The target is a PRD domain-containing protein from Bacilli, and the sequence used here may be just one of its domains. The binder is an antibody Fv with a heavy and a light chain.

Target sequence: MDYAKLVGGVADIVKYELKIDFDIEGVHYQRFITHLKFFIQRYFDGKMINENDDGLFEQIAILYPKALAVAYKAKEYIEILYETKINKEEITYLTVHINRLMSNNNIHDKEINDNKK

Starting design: VH: EVQLQESGPSLVKPSQTLSLTCSVTGDDVTSNNWSWIRKFPGNKLEYMGYINTFGLAKYHPSLKSRISITRDTSKNQHYLQLSSVTTEDTATYYCANLDYGYWGEGTLVTVSA VL: DIVLTQSPATLSVTPGDSVSLSCRASQSVDNYLHWYQQKSHESPRLLIKYSSELASGIPSRFSGSGSGTDFTLSINSVETEDFGMYFCQQDLRYPTTFGGGTKLEIK

Predicted starting complex, target first:
């Protein structure tokens, strides 16, 4: 198992989709990478988050559609390489952390929040 | 609305390569995952594989040595190639987007000498 | 591969009857179990996603239940348009797999 490569690959997808250069010295980048590593470890251990949080995914999809789209690209990257489908709860987890990274890089203006109905 | 249409020969000889085209309308072929599924006589469905939005394909392990799924973005099409066919490959072949439940009409391919 | 076993293979009913179709997985698929209908000479039609979620445009007489390994599709008051094949599908583990189907036919 070489999840350092997988962590790096997912981080590259996030960077590419959001067009950001990470501040690798920043606490926010390091926090994102830490959460990504925990997610990938759970995935390989067969211990994905499986507690449904009463519509949290649906709320996150409404609130953070760009972060969700980036999380889906990461999902595609992982699933082409491995057999287990990444569940809705883990996509929610990843979306939350991508959104935090976006906010810490000032990607939370009209383009992020332009989900008007 | 998204529509999927399979096309290709209905008769293929043993040992040849089966080649099918899926034409996509109402969506961009690069915007979704596109799968191939076949239904054997007797109503048994078999998932064959898919191509993702990156253009990367993943195949059912039992078919991995003889299957290829590709796309042509300029024609908005994706393709199935299955080499070294036998009569056991006789089936109705569907292209589909399984995330949204969109299926083509299906095309019967008979493998016979 | 995860094997899905559907029962019964054939179910003969009169319009107006209520029926239940079973799908059992060889290992847990959590709620990643979907149901399709396929009528003669038609492509499959998604009915239920994630065990119990009614797909868009599907009549409320269809419902689904279950989690883990045992799943049920229910049709309350079968209509003449409901006759055909019903398949379950799991997509928790690659490759996605389908059940052998249940044929719903008129008695």
């Amino acid at each position: 198992m070489d999840y350092a490569k997988l962590v790096g690959g997912v981080a590259d997808i996030v960077k590419y989709e959001l067009k950001i250069d990470f501040d690798i010295e920043g606490v926010h980048y390091q926090r994102f990478i830490t959460h990504l590593k925990f997610f990938i470890q759970r995935y390989f251990d067969g211990k994905m988050i499986n507690e449904n949080d009463d519509g949290l995914f649906e709320q996150i999809a409404i609130l953070y559609p760009k972060a969700l789209a980036v999380a889906y690209k990461a999902k595609e990257y992982i699933e082409i390489l491995y057999e287990t489908k990444i569940n809705k709860e883990e996509i929610t987890y990843l979306t939350v952390h991508i959104n935090r990274l976006m906010s810490n890089n000032n990607i939370h203006d009209k383009e992020i929040n332009d989900n008007k109905k | 609305e998204v529509q999927l249409q399979e096309s290709g020969p209905s008769l293929v000889k043993p040992s040849q390569t089966l080649s099918l085209t899926c034409s996509v309308t109402g969506d961009d072929v690069t915007s979704n995952n596109w799968s191939w599924i076949r239904k054997f006589p007797g109503n048994k469905l078999e998932y064959m594989g898919y191509i993702n939005t990156f253009g990367l394909a993943k195949y059912h392990p039992s078919l991995k040595s003889r299957i290829s799924i590709t796309r042509d973005t300029s024609k908005n099409q994706h393709y199935l190639q299955l080499s070294s066919v036998t009569t056991e490959d006789t089936a109705t072949y569907y292209c589909a987007n399984l995330d949204y439940g969109y299926w083509g009409e299906g095309t019967l391919v008979t493998v016979s000498a | 591969d995860i094997v899905l076993t559907q029962s019964p293979a054939t179910l003969s009913v009169t319009p107006g009857d209520s029926v239940s179709l079973s799908c059992r997985a060889s290992q847990s698929v959590d709620n990643y179990l979907h149901w399709y209908q396929q009528k003669s000479h038609e492509s499959p039609r998604l009915l239920i996603k994630y065990s119990s979620e009614l797909a868009s445009g599907i009549p409320s007489r269809f419902s689904g239940s279950g989690s883990g390994t045992d799943f049920t599709l229910s049709i309350n008051s079968v209509e003449t348009e409901d006759f055909g094949m019903y398949f379950c599908q799991q997509d928790l583990r690659y490759p996605t797999t389908f059940g052998g189907g249940t044929k719903l036919e008129i008695k």

Residues are numbered sequentially along each chain, not by an antibody scheme. The site comprises a target helix, from Tyr72 to Ile80, and the following loop, which leads to Lys88. In the starting design, heavy CDR-H2 lies against the helix, while light CDR-L1 and CDR-L3 meet the loop. All structures and effects on binding come from computational prediction, so they are presumably reasonable estimates rather than measurements.

## Step 1: heavy 56

With methionine in place of heavy Leu56, predicted affinity increases. Both side chains pack from CDR-H2 against target Ile80. The longer, more flexible methionine may fit this hydrophobic surface more closely, although no new contact shows it. The variant becomes the working design.

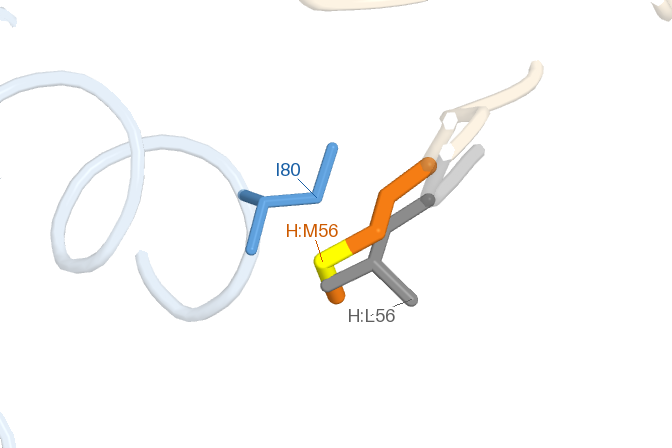
Methionine in place of heavy Leu56 beside target Ile80, with the old side chain gray, the new one orange and target residues blue. These views use one predicted model apiece and draw its polar contacts as dashes; the description keeps to bonds found in a majority of the models.

## Step 2: light 91 and 93

Isoleucine in place of light Asp91, together with lysine in place of light Arg93, decreases predicted affinity sharply, leaving no reliable binding pose. In the working design, Asp91 forms a salt bridge with target Lys85, while Arg93 forms one with target Glu83 and both packs against and hydrogen-bonds to Thr84. Isoleucine cannot pair with a charge, which is a plausible cause, but the two CDR-L3 mutations are not tested separately. Neither is kept.

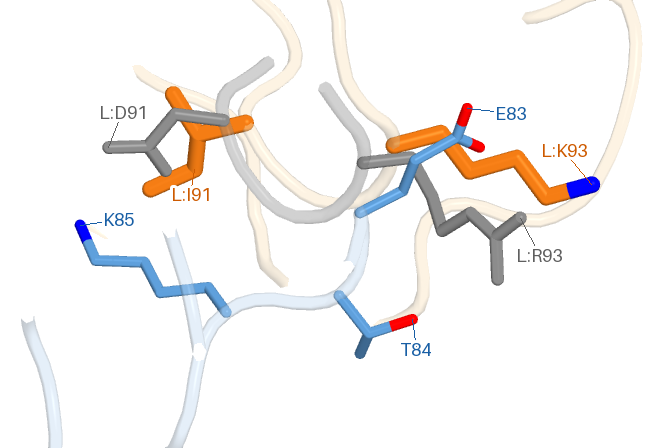
Isoleucine at light 91 and lysine at light 93, overlaid on the earlier pose, with target Glu83, Thr84 and Lys85.

## Step 3: heavy 50 and light 92

This step puts isoleucine in place of heavy Tyr50 and tyrosine in place of light Leu92. Predicted affinity decreases. The smaller isoleucine only grazes target Ile80, where the ring had packed, which may explain the decline. Light 92 retains its backbone hydrogen bond to target Lys85. Elsewhere, light Tyr32 gains a hydrogen bond to the backbone of target Lys88, and light Arg93 stops packing against Thr84. The working design stands.

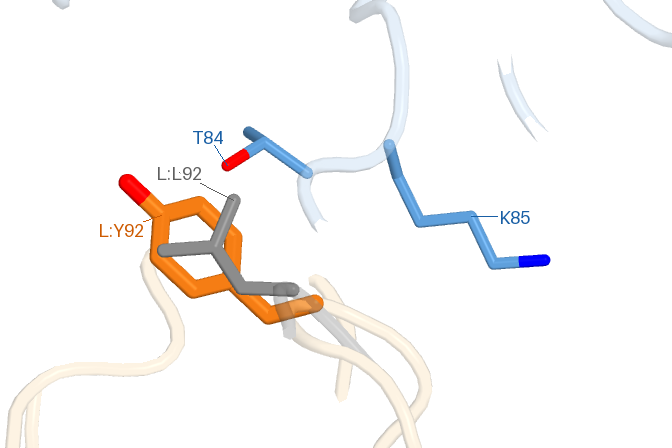
Tyrosine in place of light Leu92, with target Thr84 and Lys85.

## Step 4: light 32 and 93

When arginine is put in place of light Tyr32 and histidine in place of light Arg93, predicted affinity decreases steeply and the complex cannot be modelled with confidence. The mutations remove a CDR-L1 ring that packs against target Lys85 and Asn87, along with the arginine that engages Glu83 and Thr84. Disturbing both ends of the target loop at once may be too much, but there are no new contacts to confirm this. Both are discarded.

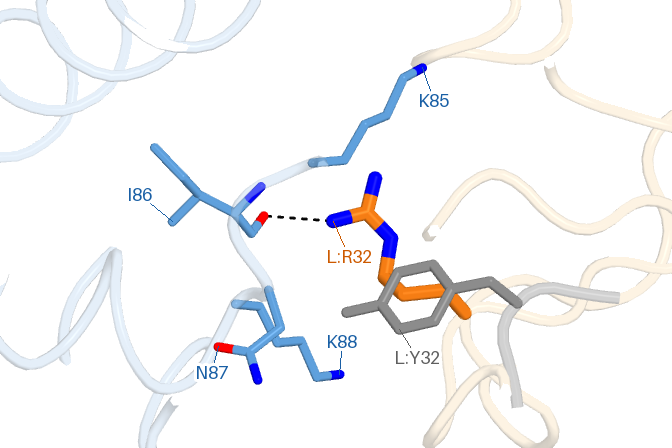
Arginine in place of light Tyr32, with target residues Lys85 to Lys88.

## Step 5: heavy 57, light 32 and 92

Leucine in place of heavy Ala57, lysine in place of light Tyr32 and asparagine in place of light Leu92 leave predicted affinity essentially unchanged. Heavy 57 remains at the fringe of target Ile80. Light Lys32 still packs against target Asn87 and trades packing on Lys85 for a hydrogen bond to its backbone, so a positive charge can be accommodated here. Light Asn92 preserves the backbone bond to Lys85, while light Arg93 loses its packing on Thr84. None of the three is adopted.

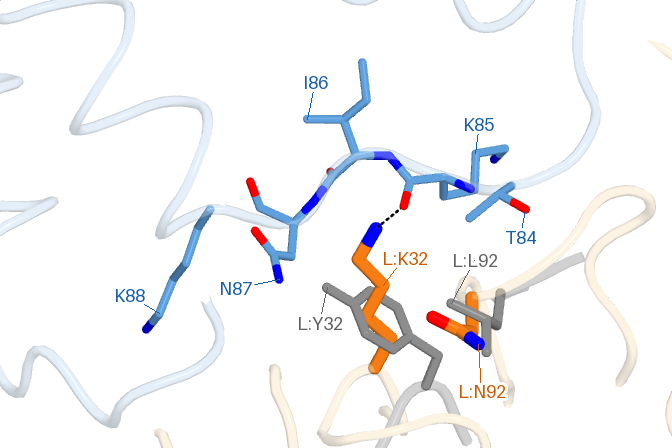
Lysine at light 32 and asparagine at light 92, with target residues Thr84 to Lys88.

## Step 6: heavy 33, light 93 and 94

The mutations are alanine in place of heavy Asn33, tyrosine in place of light Arg93 and phenylalanine in place of light Tyr94. Predicted affinity increases. Heavy 33, in CDR-H1, only brushes target Glu76 before and after. Light Tyr93 packs against target Thr84 without the arginine's salt bridge or hydrogen bond, and light Phe94 retains both the packing and the backbone bond to Glu83.

Heavy Asn52 now packs against target Glu76, and light Tyr50 against Lys88. Light Tyr32 exchanges its packing on Lys85 for a hydrogen bond to the Lys88 backbone. The gain cannot be assigned to one mutation, but the salt bridge from light 93 is dispensable in this combination. All three enter the working design.

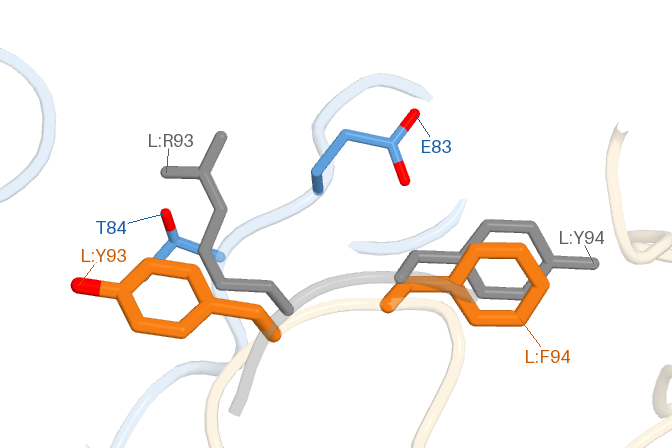
Tyrosine at light 93 and phenylalanine at light 94, with target Glu83 and Thr84.

## Step 7: heavy 57

Predicted affinity holds steady with serine in place of heavy Ala57. Either small residue makes only marginal contact with target Ile80, and the added hydroxyl finds no partner on the target. The working design retains alanine.

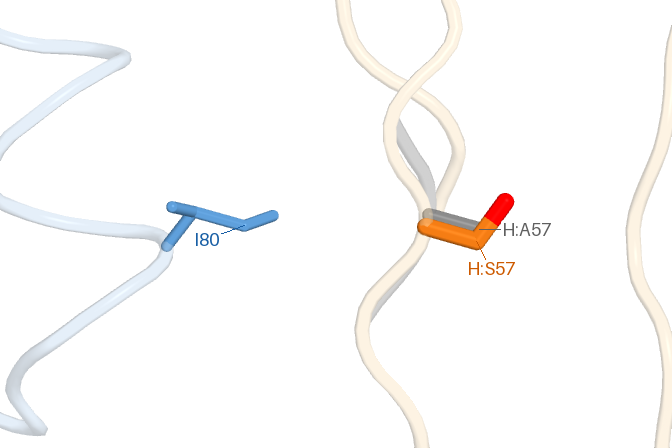
Serine in place of heavy Ala57, beside target Ile80.

## Step 8: heavy 54, light 30 and 50

With arginine in place of heavy Phe54, serine in place of light Asp30 and glutamine in place of light Tyr50, predicted affinity decreases. The phenylalanine packs against target Lys73 and Glu76, whereas arginine hardly reaches them, perhaps because its charge is unwelcome beside Lys73. Light Gln50 gives up the packing on target Lys88, and light Tyr32 loses its bond to that residue's backbone. Light 30 stays in slight contact with target Asn50. Lost packing on either chain could be responsible, and the set is dropped.

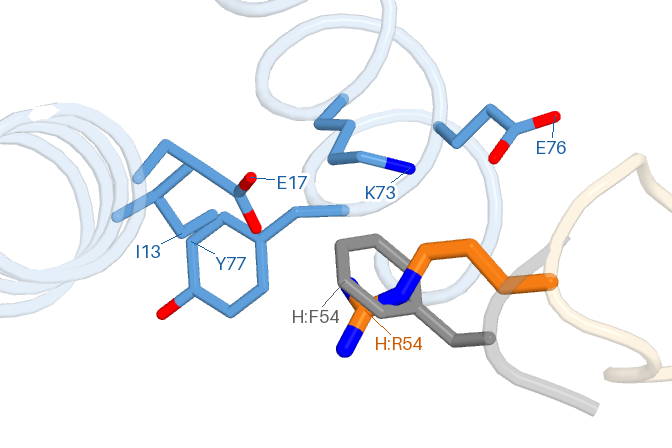
Arginine in place of heavy Phe54, with target Lys73, Glu76 and Tyr77 among the residues drawn.

## Step 9: light 94

Histidine in place of light Phe94 decreases predicted affinity. The backbone hydrogen bond and the packing with target Glu83 both persist, so the contacts do not explain the result. A larger, less polar ring may cover the aliphatic part of the glutamate better. Phenylalanine stays.

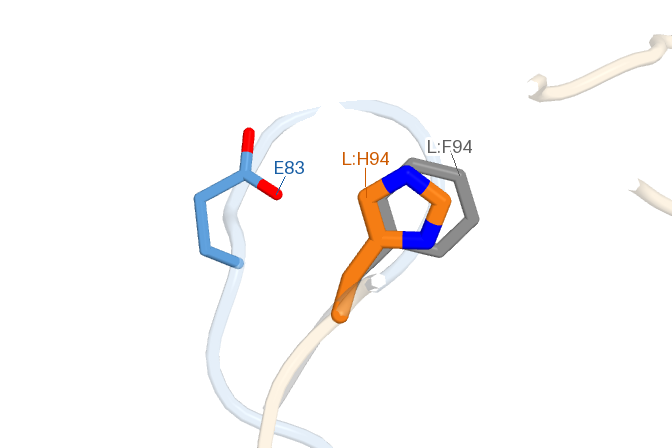
Histidine in place of light Phe94, beside target Glu83.

## Step 10: heavy 30, light 32 and 92

This step combines isoleucine in place of heavy Thr30, phenylalanine in place of light Tyr32 and lysine in place of light Leu92. Predicted affinity is about the same. Heavy 30 has no stable contact with the target in either form. Lacking a hydroxyl, light Phe32 loses the bond to the target Lys88 backbone, but it packs along Lys85, Ile86 and Asn87. Light Lys92 keeps the backbone bond to Lys85 and adds packing on Thr84. These changes may offset one another, and none is carried forward.

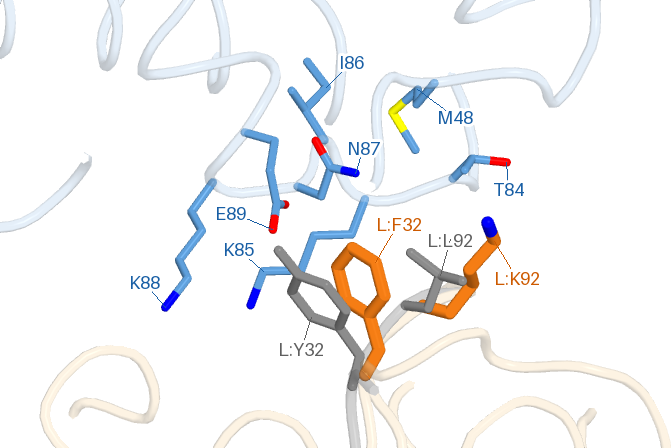
Phenylalanine at light 32 and lysine at light 92, with target Met48 and residues Thr84 to Glu89.

## Step 11: heavy 99, light 92 and 94

Phenylalanine in place of heavy Asp99, glutamate in place of light Leu92 and arginine in place of light Phe94 produce a large decrease in predicted affinity, with no dependable pose. Asp99, in CDR-H3, hydrogen-bonds to target Tyr72, which a phenylalanine side chain cannot do. The other two mutations put charges on the residues whose backbones pair with target Lys85 and Glu83. Any of these could contribute, and the working design is unchanged.

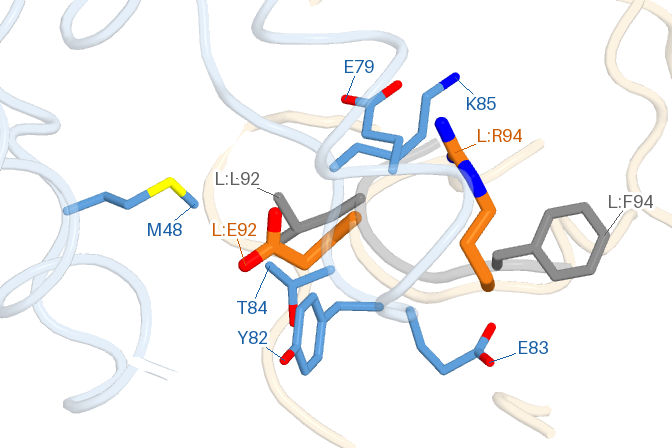
Glutamate at light 92 and arginine at light 94, overlaid on the earlier pose, with target residues including Glu83, Thr84 and Lys85.

## Step 12: heavy 50

With proline in place of heavy Tyr50, predicted affinity decreases. The tyrosine packs against target Ile80, while proline makes no lasting contact. Together with the isoleucine of step 3, this suggests that the position needs a large side chain to reach the helix, though proline may also strain the backbone. Tyrosine is retained.

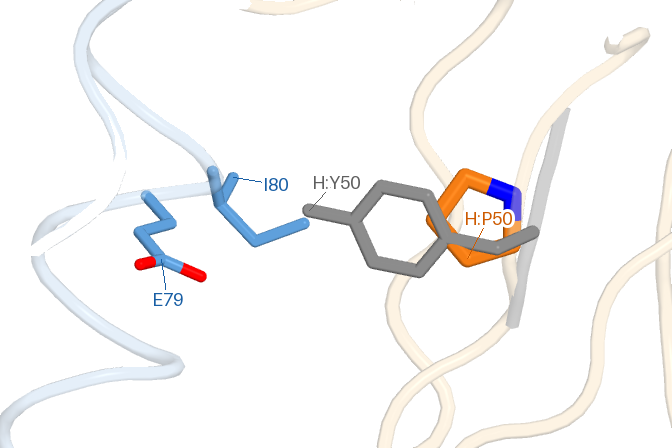
Proline in place of heavy Tyr50, with target Glu79 and Ile80.

## Step 13: heavy 58

Tyrosine in place of heavy Lys58 decreases predicted affinity greatly, and the binder's placement becomes uncertain. The lysine hydrogen-bonds to the backbones of target Glu79 and Tyr82, packs against Ile80 and forms a salt bridge with Glu83. A positive amine on a flexible chain suits the carbonyls exposed at the end of a helix, and a rigid, neutral ring probably cannot take over this role. Lysine remains.

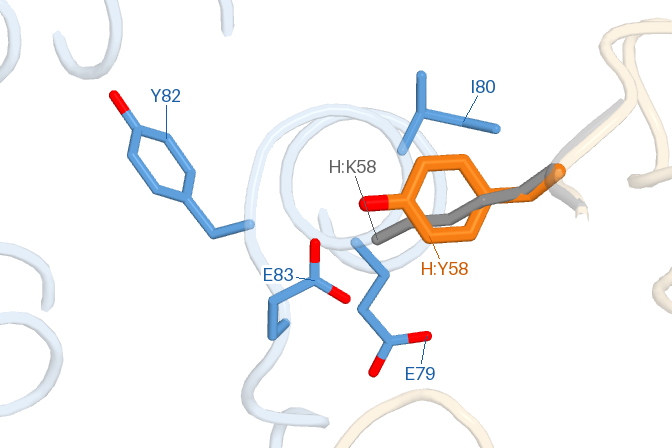
Tyrosine in place of heavy Lys58, overlaid on the earlier pose, with target Glu79, Ile80, Tyr82 and Glu83.

## Step 14: light 92

For proline in place of light Leu92, predicted affinity decreases sharply and no convincing pose emerges. Leucine, tyrosine, asparagine and lysine all support the backbone hydrogen bond to target Lys85. Proline restricts the backbone and lacks an amide hydrogen, so it probably distorts the stretch of CDR-L3 that pairs with the target loop. It is not kept.

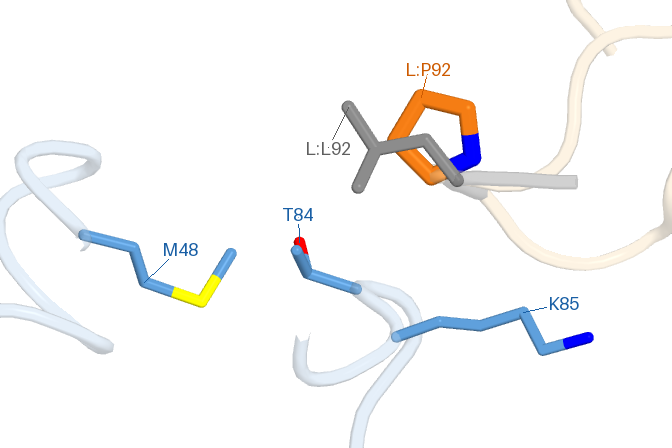
Proline in place of light Leu92, with target Met48, Thr84 and Lys85.

## Step 15: heavy 33 and light 94

Lysine in place of heavy Ala33 is paired with asparagine in place of light Phe94. Predicted affinity decreases strongly, and the modelled pose is unreliable. Alanine lies just within reach of target Glu76, where a long lysine may not fit despite its complementary charge. Asparagine removes the ring that packs against target Glu83. Their effects cannot be separated, and both are set aside.

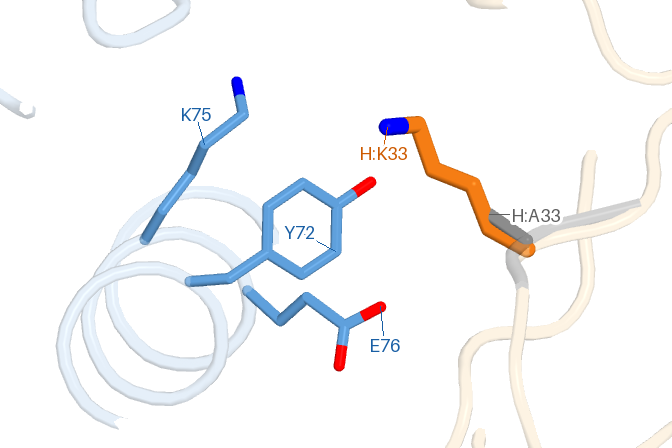
Lysine in place of heavy Ala33, overlaid on the earlier pose, with target Tyr72, Lys75 and Glu76.

## Step 16: light 92, 93 and 94

With lysine in place of light Leu92, arginine in place of light Tyr93 and arginine in place of light Phe94, predicted affinity decreases by a wide margin. The backbone bonds to target Lys85 and Glu83 survive, and Arg93 trades packing on Thr84 for a hydrogen bond to it and a salt bridge with Glu83. Arg94 still packs against Glu83 but also bonds to the backbones of target Glu79 and Tyr82.

Heavy Lys58 loses those same partners and shifts to the backbone of target Ile80, while heavy Tyr50 loses its packing on Ile80. Arg94 thus appears to compete with Lys58, so that new polar contacts come at the expense of existing ones. The working design stands.

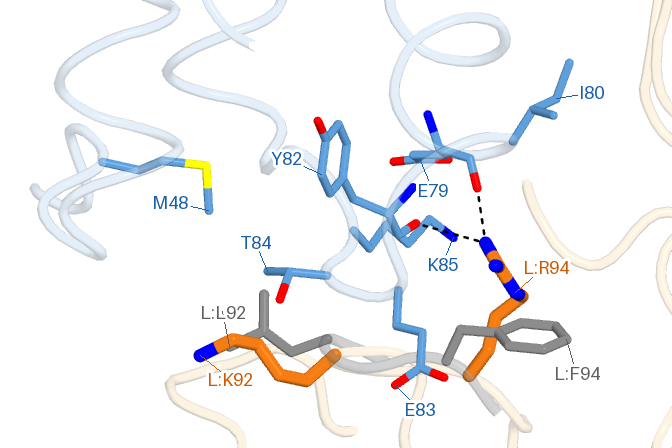
Lysine at light 92 and arginine at light 94, with target residues including Glu79, Tyr82, Glu83 and Lys85.

## Step 17: heavy 54 and 57

Leucine in place of heavy Phe54, with serine in place of heavy Ala57, increases predicted affinity. Leucine keeps the packing on target Lys73 and Glu76 and extends it to Tyr77, while position 57 still only skims Ile80. Since serine alone makes no difference in step 7, leucine is the likely source of the gain, perhaps because its branched side chain fits the helix better than a flat ring.

Heavy Asn52 adds packing on target Ile80, and light Tyr32 regains it on Lys85. Light Tyr32, Tyr50 and Glu53 all lose their contacts with target Lys88. Both mutations are kept.

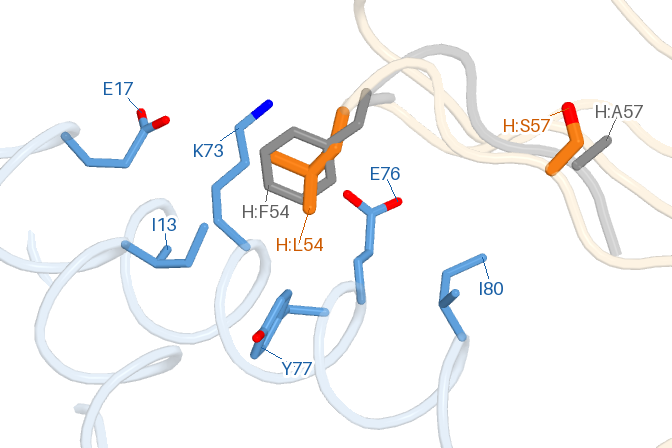
Leucine at heavy 54 and serine at heavy 57, with target residues including Lys73, Glu76, Tyr77 and Ile80.

## The final design

The design from step 17 is the best overall, with a confidently modelled interface and a predicted affinity far above that of the start. It carries heavy Ala33, Leu54, Met56 and Ser57, and light Tyr93 and Phe94.

Final design: VH: EVQLQESGPSLVKPSQTLSLTCSVTGDDVTSNAWSWIRKFPGNKLEYMGYINTLGMSKYHPSLKSRISITRDTSKNQHYLQLSSVTTEDTATYYCANLDYGYWGEGTLVTVSA VL: DIVLTQSPATLSVTPGDSVSLSCRASQSVDNYLHWYQQKSHESPRLLIKYSSELASGIPSRFSGSGSGTDFTLSINSVETEDFGMYFCQQDLYFPTTFGGGTKLEIK

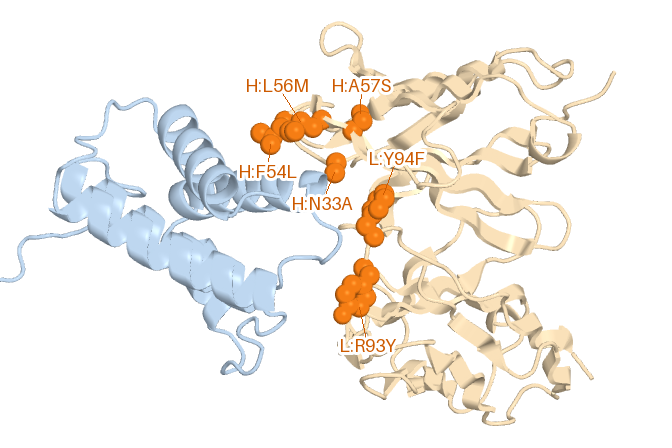
The whole final complex, with the target pale blue, the binder pale orange and side chains that differ from the start as orange spheres.

## What the target wants from a binder

On the target helix, the predictions favor nonpolar packing: leucine at heavy 54 against Lys73, Glu76 and Tyr77, methionine at heavy 56 against Tyr77 and Ile80, and a large ring at heavy 50 against Ile80. Heavy Asn52 adds packing, and heavy Thr53 and Asp99 supply hydrogen bonds, though none of these three is tested alone. At the end of the helix, the predictions strongly favor keeping heavy Lys58, which meets the backbone of Glu79 and Tyr82 and the charge of Glu83.

Along the target loop, they favor a CDR-L3 whose backbone pairs with Glu83 and Lys85, with phenylalanine at light 94, tyrosine at light 93 against Thr84, and probably aspartate at light 91 opposite Lys85. Heavy 57 and light 32 and 92 accept several side chains, and contacts with target Lys88 appear expendable. The predictions disfavor proline at light 92 or heavy 50, tyrosine at heavy 58, and small polar or positively charged residues at light 94, especially an arginine that competes with heavy Lys58.